The starting design was a 64-residue minibinder, modeled against the chi subunit of DNA polymerase III from Pseudomonadota.

Starting design: NEEEAIKELRKLARRISKRALKRAGLDPKEALPYMTGMPGFNLWSEEDKKEFKKEREKILKKYQ

Target: MTEIDFYSGGGDRLHTACRLVATAVRKGFKVMIYAPDMATVEQIDKLLWTFSATDFIPHCQTDDKLAEFTPVTLSDSGRNPPHDDVLLNLGPENPPFFSRFRRLIEIAGNTDEDTQAARKRYRFYQDRGYEIRHHRLGAV

Backbone model:
């Protein structure tokens, strides 16, 4: 049963995603980042190249032929994932395919719209009996 | 000029990925024609990773 890690209080959703992905990769996990909105895909791609002066996150699109040899992939559809390890959700709704992954990373974000959507996702998982670990990040 | 830095980073990653593919016995023309990002990173050697890290730092300083 998919384990859900839900993060809040970390500021901007996309920068939080980069930090969490970097940590997951250092721990040896493979991550698929899902974003059904193309603007979000473009934004997270740019951040992954440059978000840290010293660390980089190796990534490609999920449909690249070498996706299986790449620790992080970006997907706007969720089709044909190269692994079943970690899914990171950057969409407003629960990914319909999330239960195929061992772990789901959710991020509340810091706007009113983001937090409202995140509450609906949290309730969806909770109502269905998923184990949710809630992490409050220290955004000072 | 973040866009220029990313263009240089993509070129660097593609060059290193091409070299890593050849070392692994894979044809870069078949694997890379629509490459985005850093596909095949798990095929990179430790020297490839060190080179990318070093050259990335230079590129980011150039455009900061």
């Amino acid at each position: 049963m998919t384990e859900i890690d839900f993060y809040s209080g970390g500021g901007d959703r996309l920068h939080t995603a980069c930090r969490l992905v970097a940590t997951a990769v250092r721990k040896g996990f493979k991550v698929m980042i899902y974003a059904p909105d193309m603007a979000t895909v473009e934004q997270i791609d740019k951040l992954l190249w440059t978000f840290s002066a010293t660390d980089f996150i190796p990534h490609c699109q999920t449909d690249d032929k070498l996706a299986e040899f790449t620790p992080v992939t970006l997907s706007d559809s969720g089709r044909n994932p190269p692994h079943d390890d970690v899914l990171l959700n950057l969409g407003p709704e629960n990914p319909p395919f999330f239960s195929r992954f061992r772990r789901l990373i959710e991020i509340a974000g810091n706007t009113d719209e983001d937090t409202q959507a995140a509450r609906k996702r949290y309730r969806f998982y909770q109502d269905r009996g998923y184990e949710i670990r809630h992490h409050r990040l220290g955004a000072v | 000029n973040e866009e220029e830095a990313i263009k240089e980073l993509r070129k660097l990653a593609r060059r290193i990925s091409k070299r890593a593919l050849k070392r692994a016995g894979l044809d870069p023309k078949e694997a890379l024609p629509y490459m985005t990002g850093m596909p095949g990173f798990n095929l990179w050697s430790e020297e490839d990773k060190k080179e990318f890290k070093k050259e990335r730092e230079k590129i980011l300083k150039k455009y900061q």

All structures and outcomes here were computed rather than measured, so every effect on binding is a prediction.

Binder helix 1 laid Ile6, Leu9, Arg10 and Ala13 against target Trp49, with Arg10 also forming a salt bridge to target Asp45. Helix 2 sat beside target Lys65 and Leu66. The following binder loop placed Met38 and Phe41 on target Phe56 and Pro58, and hydrogen-bonded through its backbone to target His59, Phe69 and Thr70. From helix 3, binder Phe52, Lys53 and Arg56 gathered around target Phe56, and the arginine bonded to the target backbone at Trp49, Ser52, Ala53 and Asp55. This design served as the current lead until another outperformed it, and each trial edited the current lead.

Trial 1, p.Glu30Lys in helix 2, was predicted to be harmless but brought no gain. Either residue hydrogen-bonded to target Lys65 through its backbone, which may be why reversing the side chain's charge mattered so little.

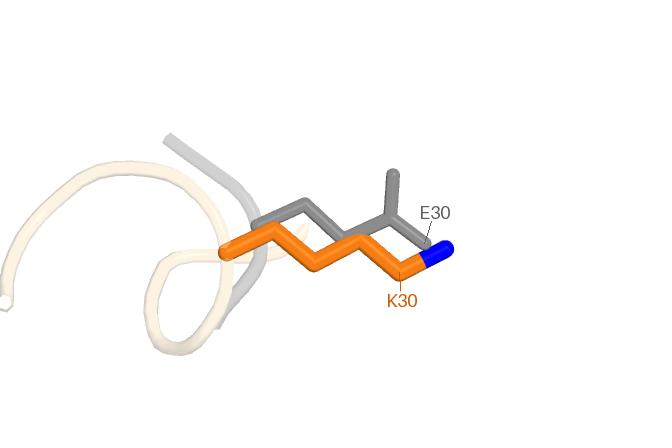
Close-up of p.Glu30Lys, with the old side chain gray and the new one orange; target residues, blue in the close-ups, are too distant to appear here. Here and below, any dashes link polar atoms that lie close in one sampled model; the text counts only contacts that most of the models share.

With p.Lys53Met in helix 3, predicted affinity fell in trial 2. Methionine rested on target Phe56 just as lysine had, so the contacts did not explain the cost of giving up the charged side chain.

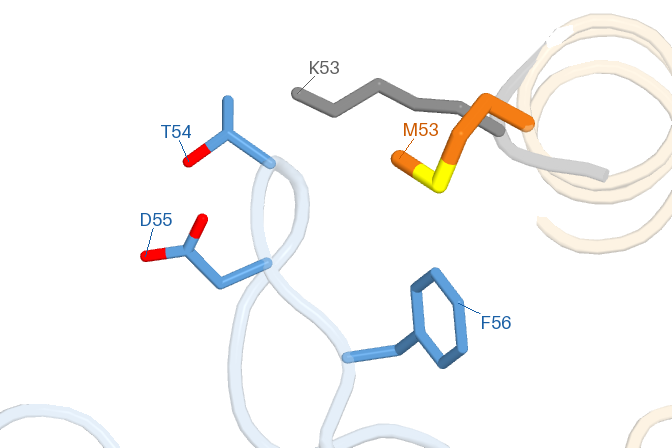
The p.Lys53Met edit beside target Thr54, Asp55 and Phe56.

Trial 3 made the loop edit p.Pro39Leu and left predicted binding about the same. Leucine kept proline's contact with target Leu66 and traded target Cys60 for Asp64. Binder Thr36 gained contact with target Gln61, while binder Ala31 lost target Leu66 and binder Arg56 lost its bond to target Ala53. These shifts may have canceled out, and proline stayed.

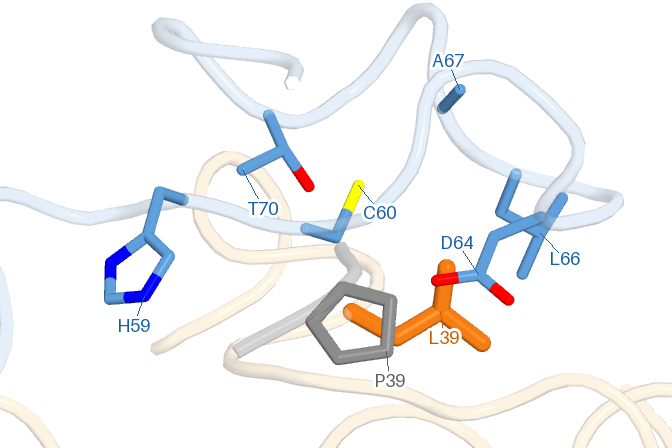
The p.Pro39Leu edit near target Cys60, Asp64 and Leu66.

In trial 4, p.Ala31Leu in helix 2 outperformed the starting design in silico. Both residues touched target Leu66, but the longer leucine probably covered more of that hydrophobic side chain, shielding it from water. This design became the current lead.

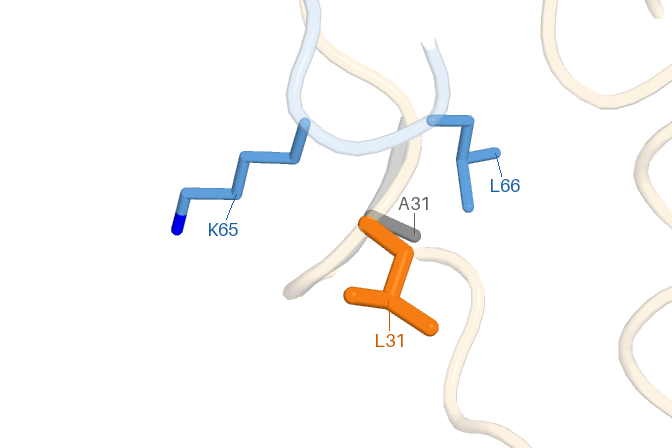
The p.Ala31Leu edit beside target Lys65 and Leu66.

Trial 5 introduced p.Leu60Lys in helix 3, and predicted binding was far weaker. Leucine had only grazed target Thr50, Ser52 and Ala53, whereas lysine hydrogen-bonded to the Ala53 backbone. Binder Glu2 and Leu32 also gained contacts, with target Thr50 and Asp64 respectively. However, target Trp49 lost its packing with binder Ala13 and its backbone bond to binder Arg56. Leucine may have helped seat the helices around that tryptophan, a role that a new hydrogen bond could not replace.

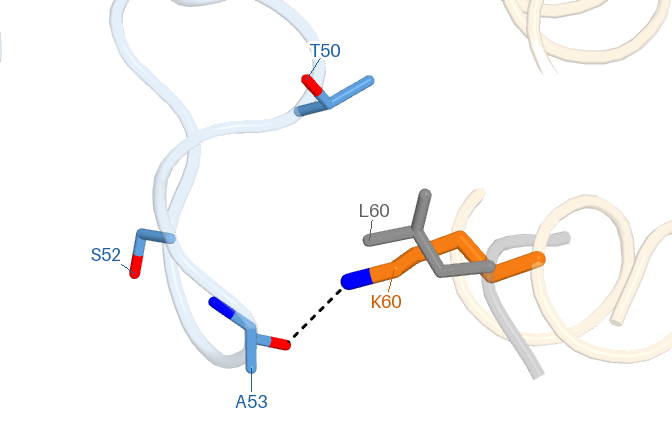
The p.Leu60Lys edit near target Thr50, Ser52 and Ala53.

The loop edit p.Asn42Gln scored level with the current lead in trial 6 and was not kept. Glutamine lost asparagine's side-chain bond to the backbone of target Phe69, but preserved the packing and the bond between the backbones. The side-chain bond therefore appeared dispensable.

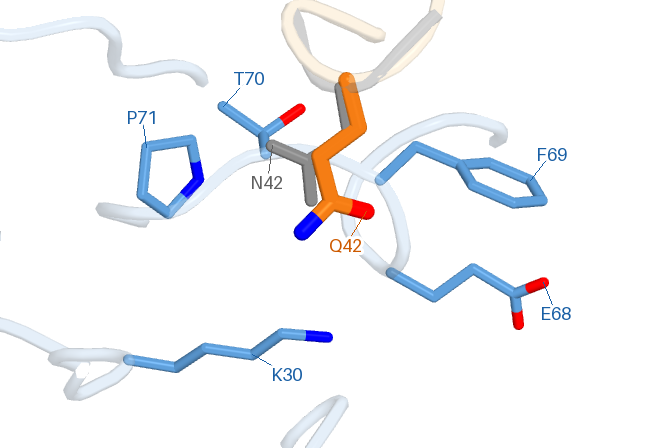
The p.Asn42Gln edit near target Lys30, Glu68 and Phe69.

Trial 7, p.Leu60Ala, was predicted to be very harmful. Alanine made no lasting contact with the target, though losing leucine's faint contacts hardly accounted for so large a drop. Since both a charged and a small replacement did badly, leucine's hydrophobic bulk plausibly supported the binder's own structure.

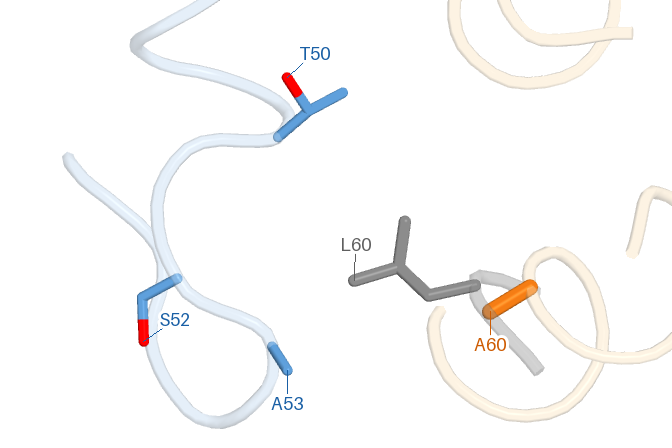
The p.Leu60Ala edit near target Thr50, Ser52 and Ala53.

In trial 8, the loop edit p.Phe41Leu scored below the current lead. Leucine still met target Phe56 and Pro58, but lost target Pro71 and the backbone bond to target Phe69. The aromatic ring seemed to span this patch and hold the loop in position for hydrogen bonding.

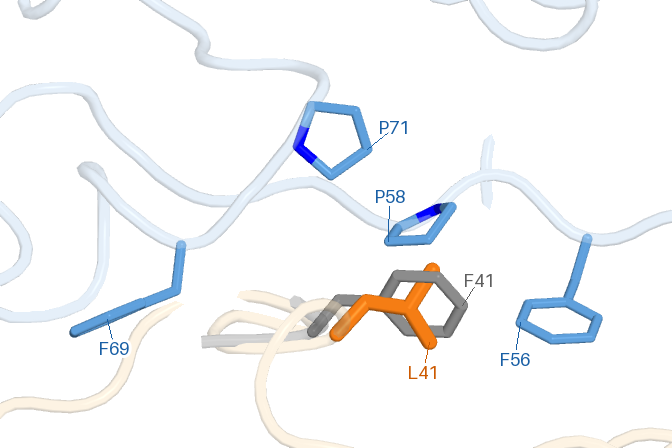
The p.Phe41Leu edit among target Phe56, Pro58, Phe69 and Pro71.

Trial 9 combined p.Leu9Met/p.Ala13Tyr/p.Pro39Asp/p.Lys53Asn, and predicted affinity fell sharply. Previously, binder Leu9 and Ala13 had touched target Trp49, binder Pro39 had met target Cys60, Asp64 and Leu66, and binder Lys53 had lain on target Phe56. The variant could not be placed reliably. Crowding by tyrosine or repulsion between aspartates was conceivable, but no single edit could be blamed.

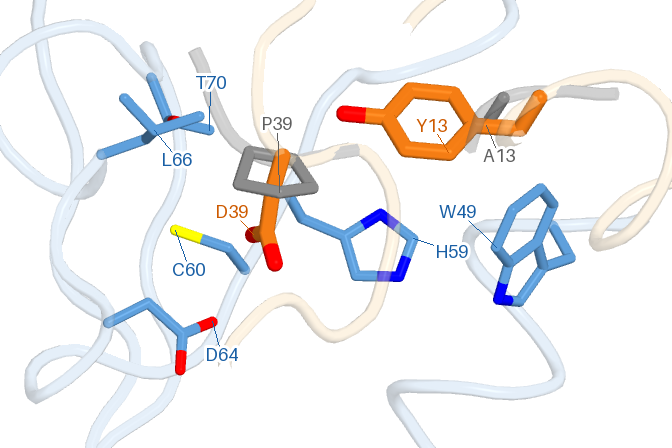
The p.Pro39Asp and p.Ala13Tyr edits with target Trp49, Cys60, Asp64 and Leu66.

Trial 10, p.Met38Tyr/p.Gly40Ser/p.Lys49Ile/p.Arg56Tyr, underperformed badly in silico, and its position on the target was uncertain. It replaced the methionine lying on target Trp49, Phe56 and Pro58, the glycine bonded to target Thr70, a lysine at the fringe of target Phe56, and the arginine bonded along the target backbone. Tyrosine cannot reproduce arginine's spread of hydrogen-bond donors, although that effect was not isolated.

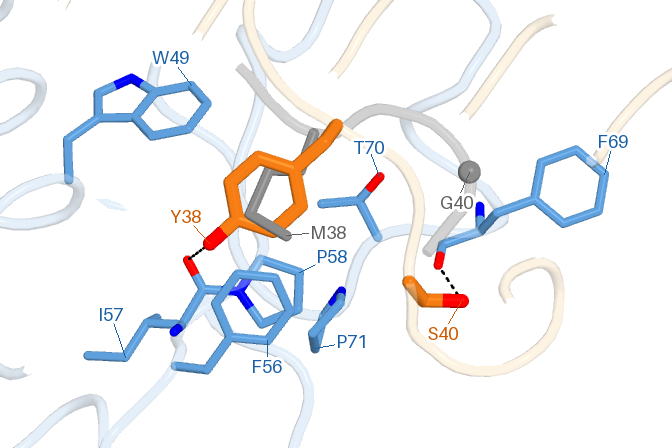
The p.Met38Tyr and p.Gly40Ser edits with target Trp49, Phe56, Pro58 and Thr70.

With p.Arg10Lys/p.Thr36Ser/p.Leu43Met/p.Leu60Ala, trial 11 scored far below the current lead. Binder Lys10 stayed on target Trp49 but lost the salt bridge to target Asp45. Binder Ser36 added hydrogen bonds to target Gln61 and Asp64, binder Met43 kept target Phe69, and binder Ala60 had no stable contact. Because p.Leu60Ala alone had caused a large drop, it could have accounted for this one, leaving the other edits hard to judge.

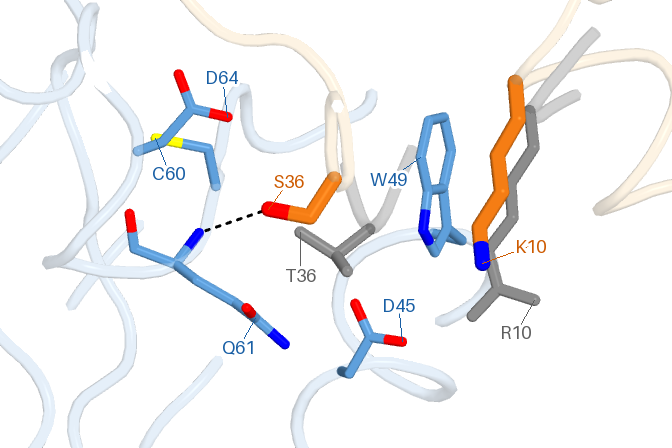
The p.Thr36Ser and p.Arg10Lys edits with target Asp45, Trp49, Gln61 and Asp64.

Trial 12 placed p.Leu9Phe in helix 1 and was predicted to be harmful. Phenylalanine retained target Trp49 and additionally reached target Thr50, so lost contact was not the explanation. The rigid ring may have fitted the space less comfortably than leucine.

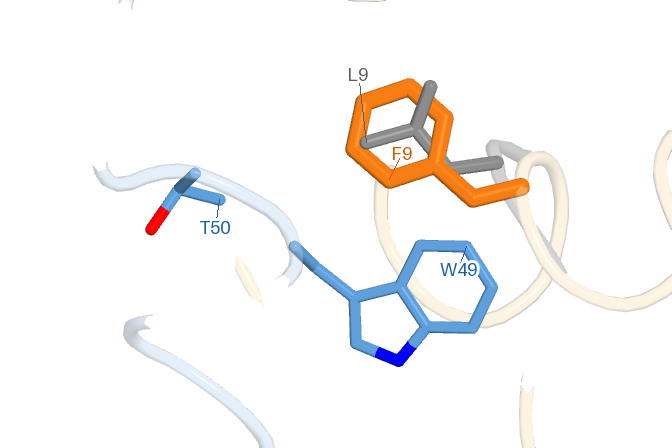
The p.Leu9Phe edit beside target Trp49 and Thr50.

In trial 13, p.Asn42Ser left predicted affinity essentially unchanged and was not carried forward. Serine reproduced asparagine's packing and hydrogen bonds with target Phe69. Together with the glutamine result, this suggested that the position tolerated polar side chains of different lengths.

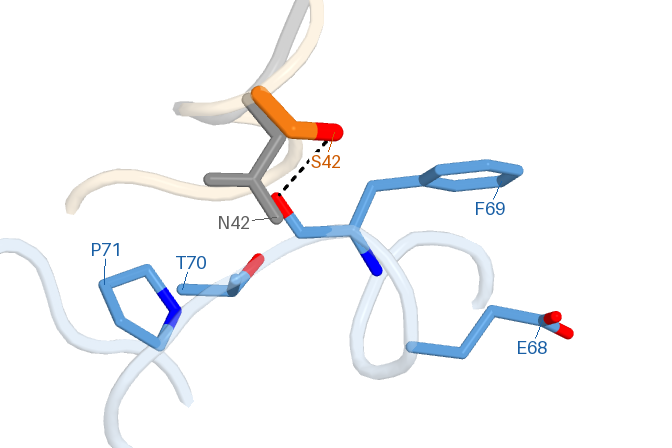
The p.Asn42Ser edit near target Glu68, Phe69 and Thr70.

Trial 14, p.Phe41Trp, gave weaker predicted binding. Tryptophan preserved the packing on target Phe56, Pro58 and Pro71 and the backbone bond to target Phe69, so the contacts offered no clear cause. With both a smaller and a larger residue doing worse, phenylalanine appeared to match the site's shape best.

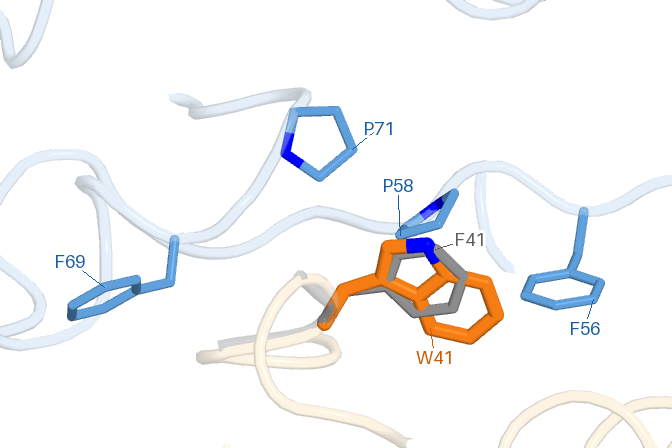
The p.Phe41Trp edit among target Phe56, Pro58, Phe69 and Pro71.

The combination p.Met38Thr/p.Pro39Val/p.Lys53Met/p.Arg56Leu was predicted to be severely harmful in trial 15, and no dependable model of the complex emerged. Threonine offered less hydrophobic reach than methionine, and a leucine side chain could not make arginine's bonds to the target backbone. Either might have contributed, as might p.Lys53Met, already unfavorable alone.

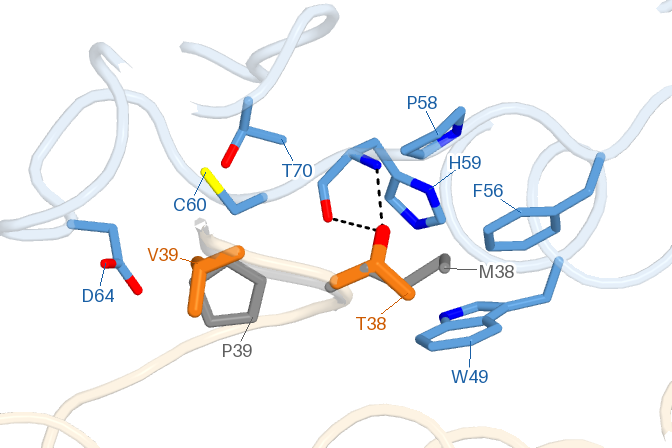
The p.Met38Thr and p.Pro39Val edits with target Trp49, Phe56, Pro58 and Cys60.

Trial 16 made the loop edit p.Met38Phe, and predicted affinity rose greatly. Phenylalanine kept methionine's contacts with target Trp49, Phe56 and Pro58 and its backbone bond to target His59, while adding packing against target Ile57 and His59. The ring probably filled this largely hydrophobic patch more completely. Elsewhere, binder Lys53 gained a salt bridge to target Asp55, and binder Met35 and Thr36 met target Leu66 and Asp64 respectively. Binder Leu21 and Pro39 left target Leu66, and binder Gly40 lost its bond to target Thr70. This became the current lead.

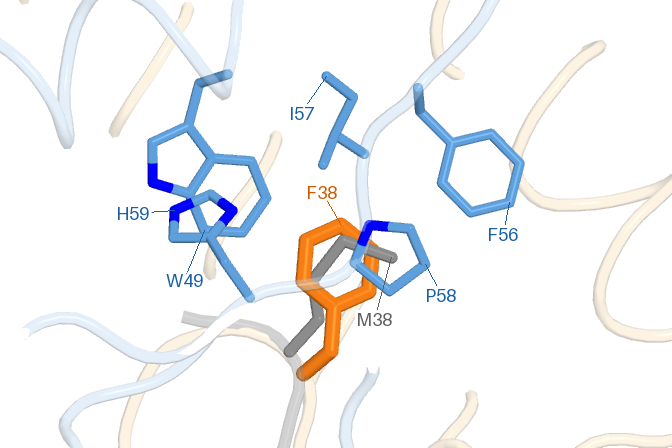
The p.Met38Phe edit among target Trp49, Phe56, Ile57, Pro58 and His59.

Trial 17, p.Ser17Asn/p.Phe38Met/p.Pro39Gly/p.Asn42Asp, scored above the current lead and replaced it. Returning to methionine gave up the ring's extra packing. Binder Asp42, however, formed a salt bridge with target Lys30, and backbone bonds returned from binder Gly40 to target Thr70 and from binder Phe41 and Asp42 to target Phe69. Binder Asn17 in helix 1 and Gly39 merely brushed the target, where their predecessors had made no steady contact, and binder Thr36 lost its packing on target Asp64. Glycine's flexibility may have let the loop settle while aspartate supplied a complementary charge, but no edit could be credited separately.

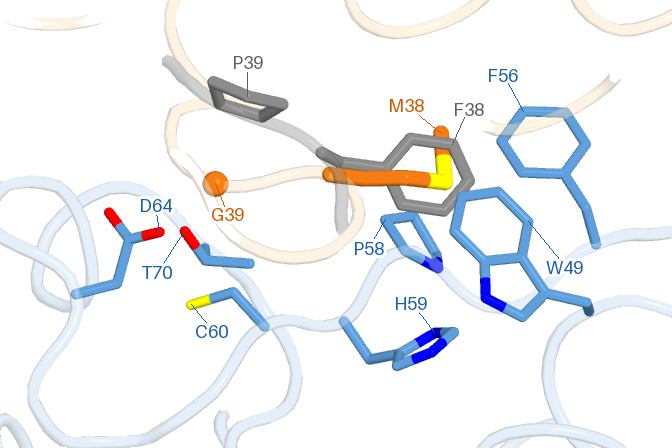
The p.Phe38Met and p.Pro39Gly edits with target Trp49, Phe56, His59 and Thr70.

That design was the best overall, with a confidently modeled interface and far stronger predicted binding than the start. It carried p.Ser17Asn/p.Ala31Leu/p.Pro39Gly/p.Asn42Asp, and its Leu31 now lay against target Lys65.

Final design: NEEEAIKELRKLARRINKRALKRAGLDPKELLPYMTGMGGFDLWSEEDKKEFKKEREKILKKYQ

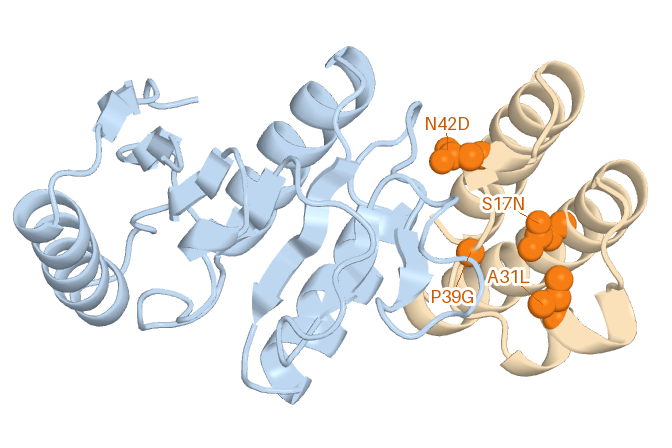
The final complex, with the target pale blue, the binder pale orange and side chains that differ from the start as orange spheres.

The predictions favored a binder that covered target Trp49, Phe56 and Pro58 with well-fitted hydrophobic side chains while its loop backbone bonded to target His59, Phe69 and Thr70. On the binder, that meant phenylalanine at 41, leucine at 9 and 31, and methionine or phenylalanine at 38. Phenylalanine won the direct comparison at 38 but was never tried alongside Gly39 and Asp42. Around this core, the best design paired binder Arg10, Asp42 and Lys53 with target Asp45, Lys30 and Asp55 respectively, and used binder Arg56 to hold the target backbone. Binder positions 30, 39 and 42 tolerated the single edits tried.

The predictions argued against resizing binder Phe41, putting phenylalanine at 9 or methionine at 53, and changing Met38 and Arg56 together with other residues. They also strongly favored keeping binder Leu60, even though it scarcely touched the target.